Designing a minibinder against a Cro/C1-type protein from Acetobacteroides

The target is a Cro/C1-type helix-turn-helix DNA-binding protein from Acetobacteroides. The site considered here is mostly helical and combines residues near the N-terminus, a short central stretch and the C-terminal region, with charged and hydrophobic side chains interspersed.

Target sequence: MLTFNINRLLKIRGVEKPYAYMVASGFSSDFSARIIKNKTRRMDLNMVERLCELFRCTPNDLIEWEPSPEQAAVENHPLKPLERAKKVEGLTQLLNSVPLDKLEEIESLIKERYNTAR

Starting binder, 70 residues: SNMRKAFEKHRKKQLKKAKKRMKKLAKDKSKKAQLKLRILKIAYNYMKNVKGDSAEDADDMEIFMMLINM

Folding the sequences together gives this model.
Amino acid sequence: MLTFNINRLLKIRGVEKPYAYMVASGFSSDFSARIIKNKTRRMDLNMVERLCELFRCTPNDLIEWEPSPEQAAVENHPLKPLERAKKVEGLTQLLNSVPLDKLEEIESLIKERYNTAR
Amino acid sequence: SNMRKAFEKHRKKQLKKAKKRMKKLAKDKSKKAQLKLRILKIAYNYMKNVKGDSAEDADDMEIFMMLINM
Repeated sequence: MLTFNINRLLKIRGVEKPYAYMVASGFSSDFSARIIKNKTRRMDLNMVERLCELFRCTPNDLIEWEPSPEQAAVENHPLKPLERAKKVEGLTQLLNSVPLDKLEEIESLIKERYNTAR
Repeated sequence: SNMRKAFEKHRKKQLKKAKKRMKKLAKDKSKKAQLKLRILKIAYNYMKNVKGDSAEDADDMEIFMMLINM
């Protein structure tokens, strides 16, 4: 299922009070409360544009995909690039491991991530 | 604007946490701790020089926060 996950985006950018921040940024109290709780299922394109301006991102960055078991079994699913666990999955799995060879693998991934020009 | 300022403050805070973590790791002479120190040092040097506020910069911040707690 696709969801809008704004609360996470606010957290990783250092916003400590997501609801208050959204209201102060000009969003209604009702919309701010719903989107922080991941209850928003419909959004006007104008609202999508405003959120992209706020986060300096594209619409793909606002949306996360959580596949069902059936969808997860599909090879090369078209929504796969939106799967949040996929973006950091390799690092998360390796960071929970303590073996030395896994730490060397993490080092290689970190060098590749942080040596890529943007 | 206010998001950019929050993010810059957050970046400075995480850099301080990373520095403290690296000092602790430097005291542990085990191979694991020294390798963790190398990894965190690579991420620290990158994050120290980045001043962007894009979605990709936010993803980099998340990874950095995970490495600090490794």

All structures here are computed rather than measured, so read every effect on binding as a prediction. Each candidate is made from the parent sequence, meaning the best design so far, and is compared with it. Changes are always in the binder.

1. Asp59→Met and Glu62→Arg replace two acidic residues in helix 3. Their original partners are unknown, because the starting binder cannot be placed reliably on the target. The pair is predicted to be deleterious and is dropped. The candidate has no dependable placement either, so contacts cannot explain the result.

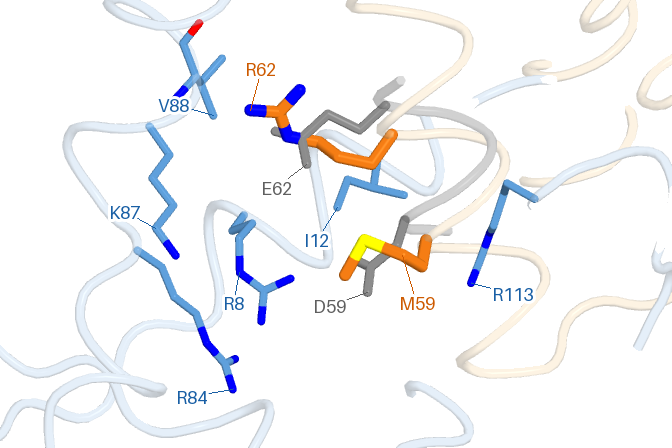
Glu62→Arg and Asp59→Met near target Arg8, Ile12 and Arg84, with old side chains gray, new ones orange and target residues blue. In every panel, a dashed line is a polar contact in that particular model; a bond that most other predictions lack is treated as absent in the text.

2. Leu35→Val shortens a hydrophobic side chain in helix 2, again with no known partners. The change is predicted to be beneficial, and this becomes the parent sequence. The binder now takes a defined position, with Val35 against target Leu100, Leu103 and Glu104. A compact, branched side chain probably fits this patch more easily than leucine.

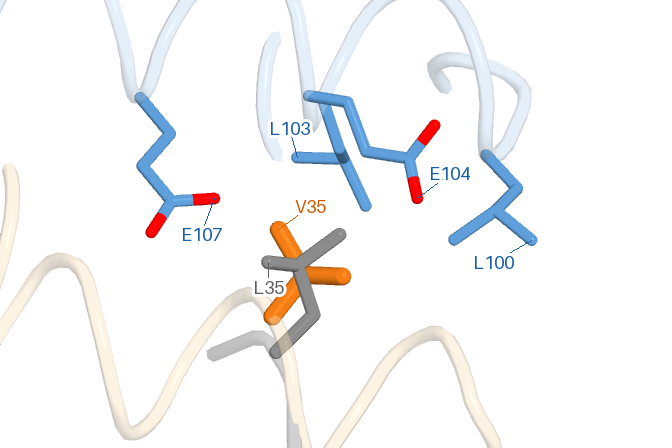
Leu35→Val beside target Leu100, Leu103 and Glu104.

3. Val35→Leu restores the longer residue where valine meets target Leu100, Leu103 and Glu104, while Glu56→Asp shortens a loop residue that forms a salt bridge with target Arg118. Together they are predicted to be deleterious, and the parent sequence stays. The binding position becomes uncertain again, consistent with a preference for valine, although Asp56 may contribute.

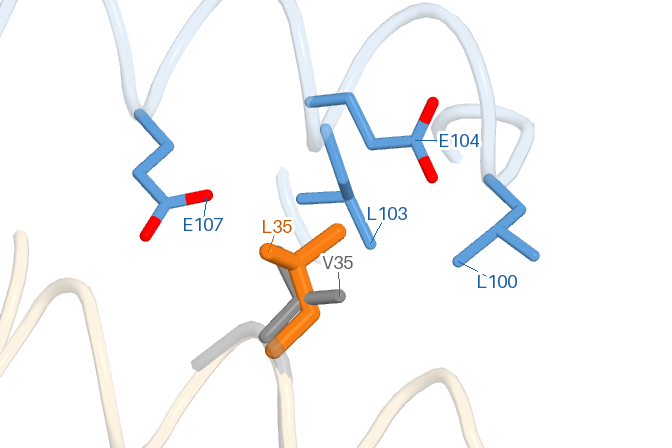
Val35→Leu with target Leu100, Leu103, Glu104 and Glu107.

4. Ala55→Leu comes with Glu62→Asp. The loop alanine touches target Cys57 and shares a backbone hydrogen bond with target Arg56; the glutamate pairs with target Arg8 and rests on target Ile12 and Val88. The predicted effect is deleterious, so neither is kept. No reliable complex emerges. Leucine might crowd the loop, or aspartate might fall short of the arginine.

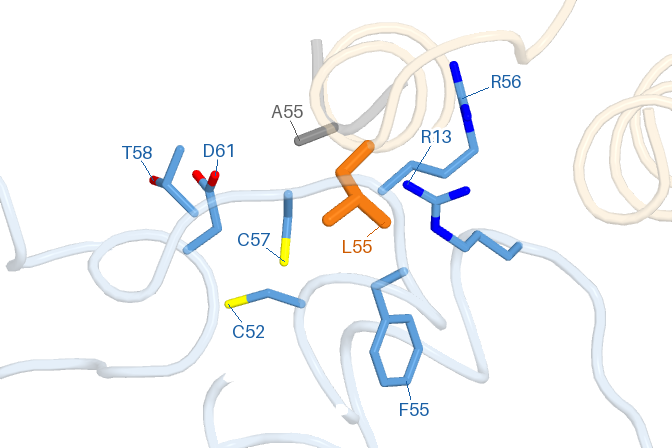
Ala55→Leu laid onto the earlier design's pose, near target Phe55, Arg56 and Cys57.

5. Lys32→Arg alters a helix 2 residue that lies against target Leu103 and hydrogen bonds to the backbone of target Val98. This is predicted to be beneficial and is carried forward. Arg32 keeps both contacts and also reaches the backbone of target Leu95 and Asn96, probably because its broad guanidinium group can serve several carbonyls at once. Elsewhere, binder Asp59 gains a salt bridge with target Arg8, while binder Met3 and Ile63 lose contact with target Leu54 and Tyr114, respectively.

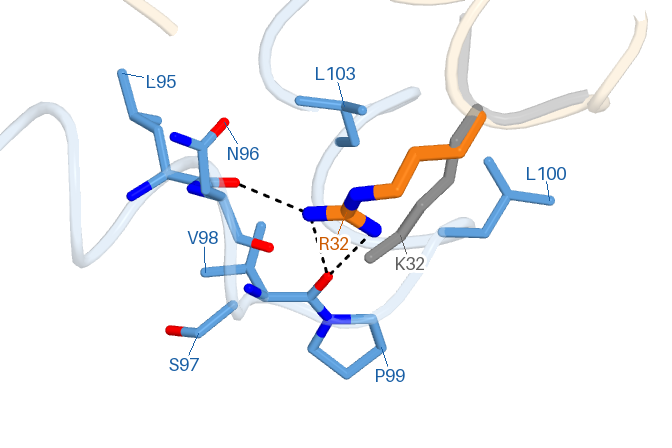
Lys32→Arg near target Leu95, Asn96, Val98 and Leu103.

6. Arg38→Met removes the charge from a helix 2 residue that leans on target Glu107 and forms a salt bridge with it. The change is predicted to be deleterious and is discarded. Methionine only grazes the glutamate, though binder Asp59 picks up a salt bridge with target Arg84. A nonpolar side chain seems poorly suited to this charged surface.

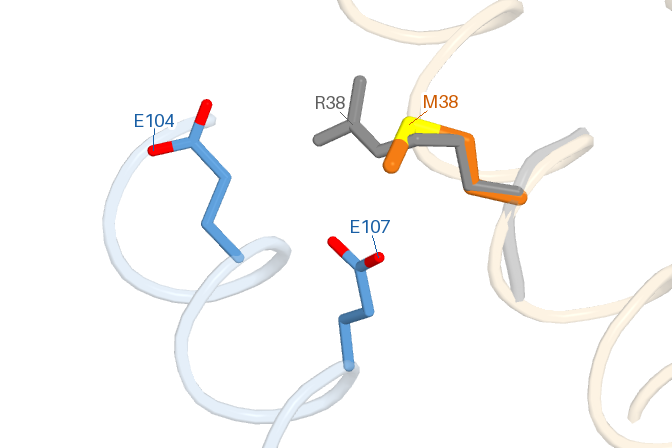
Arg38→Met beside target Glu104 and Glu107.

7. Arg38→Lys changes the same partner of target Glu107 while keeping its positive charge. Here the prediction is roughly neutral, and the parent sequence retains arginine. Lysine still lies against the glutamate but makes no salt bridge, which suggests that contact from a polar side chain matters more than the ion pair.

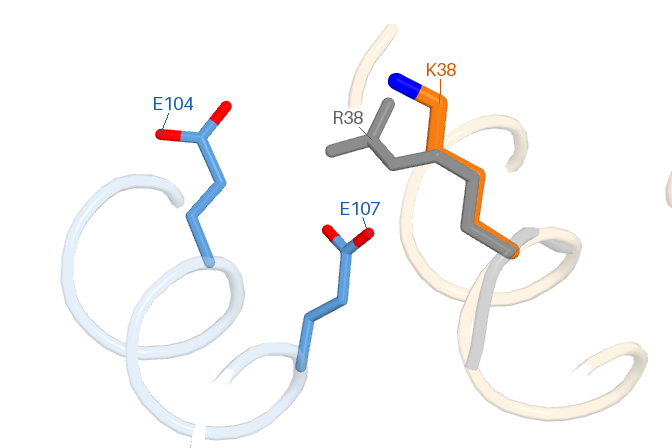
Arg38→Lys beside target Glu104 and Glu107.

8. Arg32→Lys is paired with Glu56→Asp. The arginine touches target Leu103 and bonds to the target backbone at Leu95, Asn96 and Val98, whereas the glutamate now only brushes target Arg113. The combination is predicted to be strongly deleterious and is rejected. The binder loses its defined placement. Since candidate 2 has one and differs only by carrying Glu56, the shorter aspartate appears harmful in that setting, for reasons the parent's contacts leave unclear.

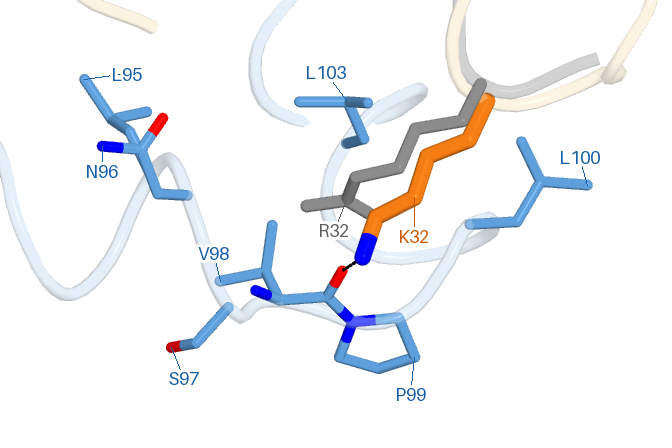
Arg32→Lys with target Leu95, Asn96, Val98 and Leu103.

9. Val35→Lys puts a charge where valine meets target Leu100, Leu103 and Glu104, and Ala55→Val enlarges the loop residue beside target Arg56 and Cys57. A strongly deleterious effect is predicted, leaving the parent sequence as it is. There is no trustworthy arrangement to inspect. Lysine may be too long and polar for the leucine patch, but crowding at the loop is also plausible.

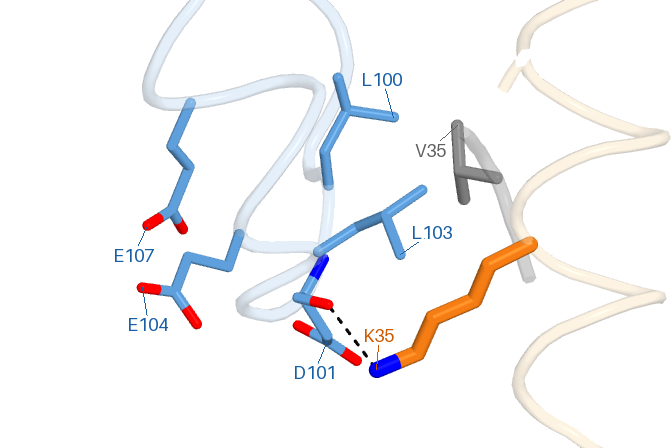
Val35→Lys near target Leu100, Leu103, Glu104 and Glu107.

10. Ile42→Thr changes a helix 2 residue touching target Ile110, Lys111 and Tyr114, and Ala58→Tyr changes a helix 3 residue touching target Ile12 and Arg13. The pair is predicted to be beneficial, and both enter the parent sequence. Thr42 retains target Ile110 and Lys111, and Tyr58 lies against target Arg13. Binder His10 gains a hydrogen bond to the backbone of target Lys11, binder Asp60 gains one to target Tyr114, and binder Met61 meets target Ile12. Meanwhile, binder Met3 loses its hydrogen bond to target Tyr21, and binder Asp53 its links to target Arg13 and Arg56. The benefit may come from this wider resettling, and neither change can take sole credit.

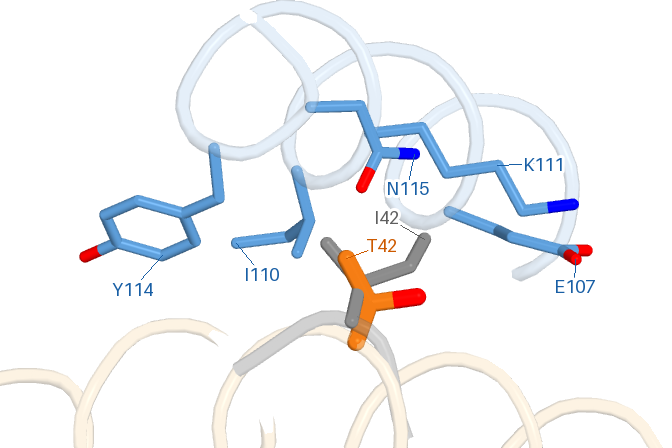
Ile42→Thr among target Ile110, Lys111 and Tyr114.

11. Ile39→Asp replaces a helix 2 side chain that sits against target Leu103, Glu107 and Ile110. It is predicted to be strongly deleterious, so isoleucine stays. The candidate has no clear binding position. Aspartate probably costs twice here, removing hydrophobic contact and bringing a negative charge close to the target's glutamate.

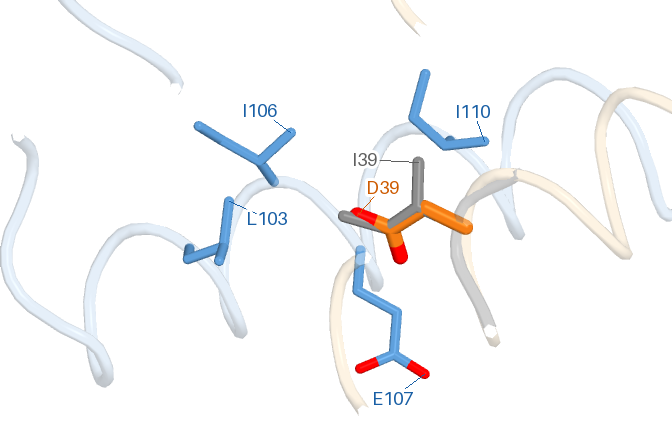
Ile39→Asp laid onto the earlier design's pose, with target Leu103, Glu107 and Ile110.

12. Arg38→Gln accompanies Met70→Asp. The arginine pairs with target Glu107 but also sits near the like charge of target Lys111, and the terminal methionine touches target Leu95. This candidate is predicted to be strongly deleterious and is set aside. Its placement is unresolved. Trading a hydrophobic contact for a carboxylate at the binder's end is a plausible cause, though the pair does not isolate it.

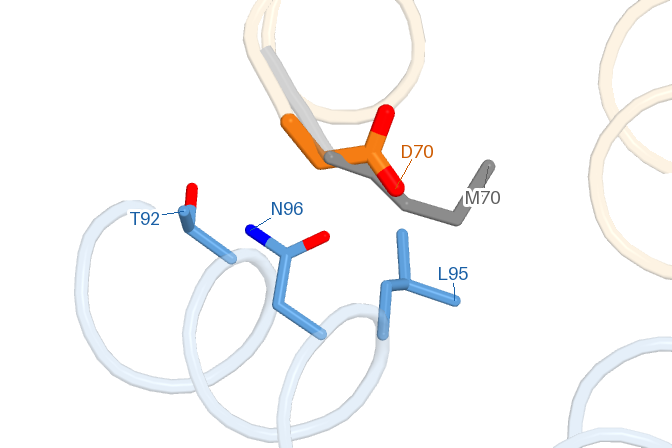
Met70→Asp near target Thr92, Leu95 and Asn96.

13. Tyr46→Met replaces a helix 2 ring resting on target Tyr114 and Arg118, while Glu62→Ile replaces the acid that pairs with target Arg8 and touches target Ile12. The prediction is strongly deleterious, and neither is retained. Both new residues touch the same partners, but the salt bridge is gone. Binder Phe7 and His10 lose hydrogen bonds to the target backbone, and binder Ile39 leaves target Ile110, although binder Met3 regains target Leu54. The missing ion pair may loosen the interface, but so may the missing ring.

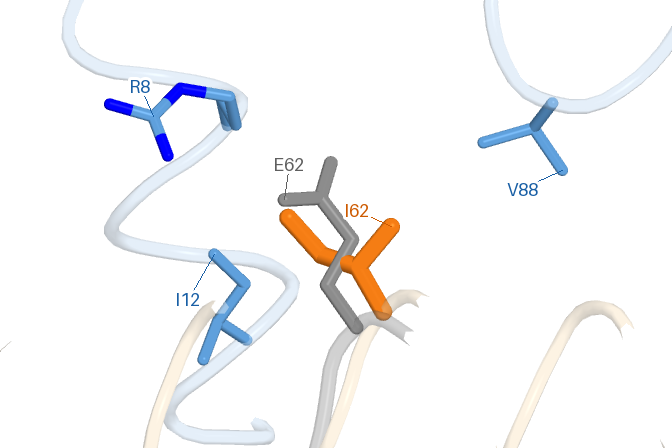
Glu62→Ile with target Arg8, Ile12 and Val88.

14. Ala6→Glu adds size and charge in helix 1, where alanine scarcely reaches target Arg13 and Gly14. With it, Arg32→Lys removes the guanidinium bonded to the target backbone at Leu95, Asn96 and Val98. The two are predicted to be strongly deleterious, and the parent sequence stands. No convincing complex forms in the model. Weaker backbone bonding would fit candidate 5, and glutamate may also lack room.

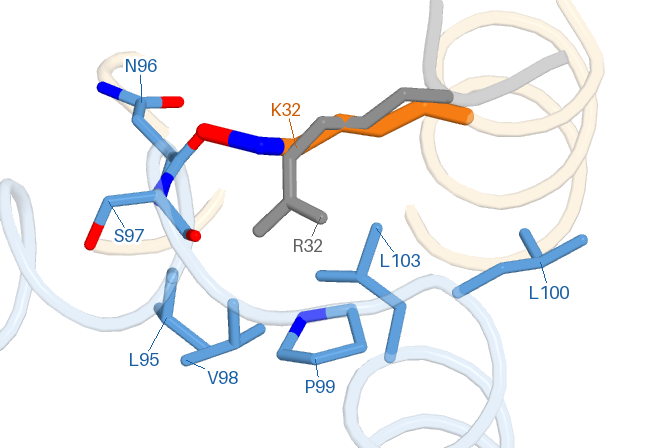
Arg32→Lys beside the target stretch from Leu95 to Leu100.

15. Arg38→Gln is now combined with Phe64→Ile. The arginine forms its salt bridge with target Glu107 close to target Lys111, and the helix 3 phenylalanine has no consistent target partner. This pair is predicted to be beneficial and gives the new parent sequence. Gln38 stays against target Glu107, and Ile64 reaches target Tyr114. Binder Thr42 also gains that tyrosine, and binder Tyr58 adds target Leu9 and Ile12. Hydrogen bonds to the backbone of target Lys11 and Asn96 disappear, as does the contact of binder Ile39 with target Leu103. Better packing, less repulsion or both could explain the gain. The result also casts more suspicion on Asp70 in candidate 12.

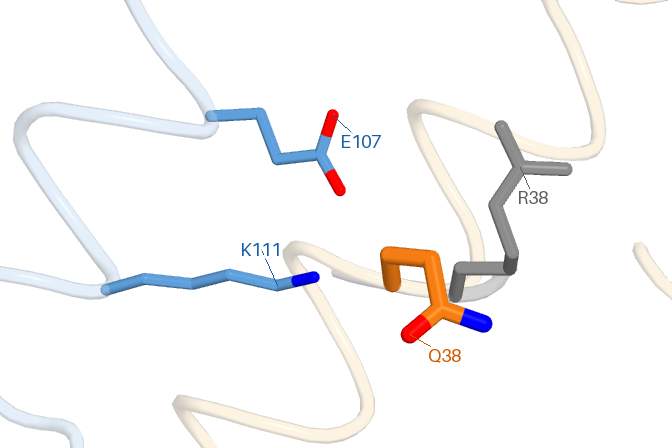
Arg38→Gln near target Glu107 and Lys111.

16. Gln38→Glu turns the amide lying against target Glu107 into an acid. The change is predicted to be essentially neutral, so glutamine remains. Glu38 keeps the contact and forms a salt bridge with target Lys111, but sits close to the negative charge of target Glu107. Attraction and repulsion probably offset each other.

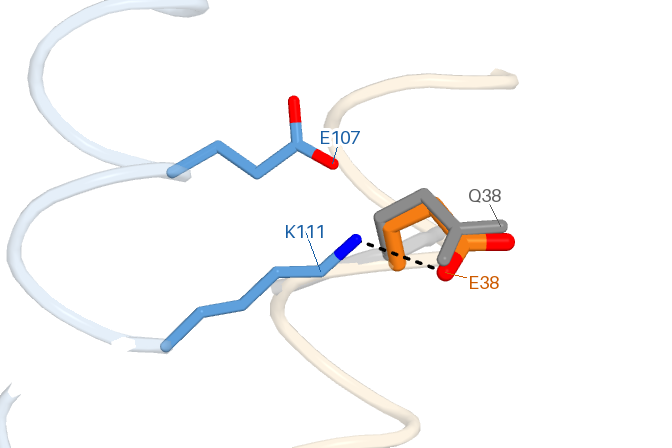
Gln38→Glu near target Glu107 and Lys111.

17. Val35→Lys and Gln38→Lys add two positive charges to helix 2. At this stage the valine touches target Leu103, Glu104 and Glu107, and the glutamine touches target Glu107. The predicted effect is strongly deleterious, and both are dropped. Lys35 still meets target Leu103 and Glu104 and even forms a salt bridge with target Glu107, which Lys38 also touches. Because Lys38 is tolerated in candidate 7, Lys35 is the likelier cause, perhaps because the ion pair cannot repay the cost of partly burying a charge.

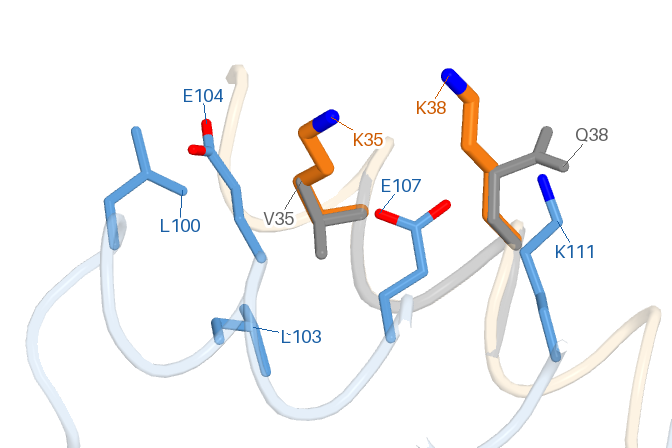
Val35→Lys and Gln38→Lys with target Leu103, Glu104, Glu107 and Lys111.

18. His10→Glu changes a helix 1 residue touching target Gly14, and Tyr46→Phe removes the hydroxyl from a ring touching target Tyr114. Together they are predicted to be strongly deleterious and are not kept. Both direct contacts survive, and binder Ala6 gains target Gly14. However, binder Phe7 loses its packing against target Arg13, and binder Tyr58 loses target Leu9 and its hydrogen bond to target Arg13. Glu10 may disturb this neighborhood, but a role for the hydroxyl cannot be excluded.

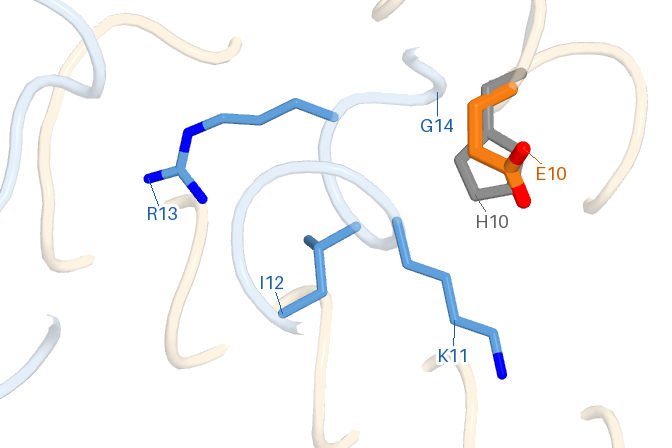
His10→Glu beside target Lys11, Ile12, Arg13 and Gly14.

The best design overall is candidate 15, carrying Lys32→Arg, Leu35→Val, Arg38→Gln, Ile42→Thr, Ala58→Tyr and Phe64→Ile. It is predicted to be far better than the start, with a confidently modeled interface.

Final sequence: SNMRKAFEKHRKKQLKKAKKRMKKLAKDKSKRAQVKLQILKTAYNYMKNVKGDSAEDYDDMEIIMMLINM

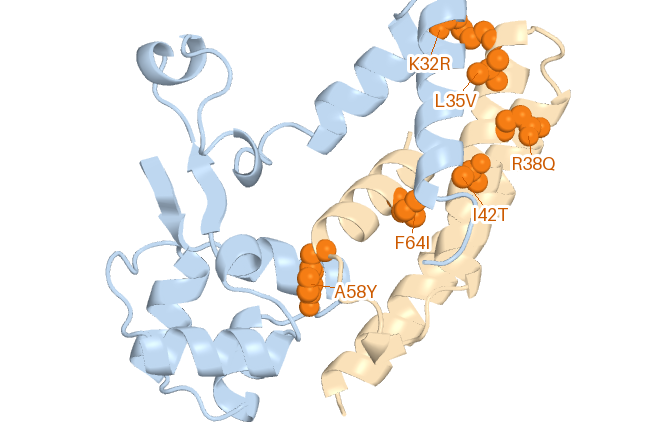
The whole final complex, with the target pale blue, the binder pale orange and side chains that differ from the start as orange spheres.

Along the target's C-terminal region, the predictions favor arginine at binder position 32 to bond with the target backbone, compact valine at 35 beside target Leu103, and a hydrophobic residue such as isoleucine at 39 against target Ile110. Single changes support each of these. Binder position 38 appears to want a polar side chain, with no particular charge required. Binder Thr42, Tyr46, Asp60, Ile63 and Ile64 gather around target Tyr114, and binder Met66, Leu67 and Met70 cover nearby hydrophobic residues, though their individual contributions are untested.

On the other part of the site, the favored design sets binder Tyr58 against target Leu9, Ile12, Arg13, Phe55 and Cys57, with binder Met3, Phe7 and His10 around target Arg13 and Gly14. Acids at binder positions 59 and 62 complement target Arg8.

The predictions argue against leucine or lysine at binder position 35, methionine at 38 and aspartate at 39. On the weaker evidence of paired changes, they also discourage enlarging binder Ala55, shortening Glu56, replacing Tyr46 or Glu62, and placing acids at binder positions 6, 10 or 70. Overall, they favor snug hydrophobic contacts and hydrogen bonds to the target backbone, with salt bridges added only where they leave that packing intact.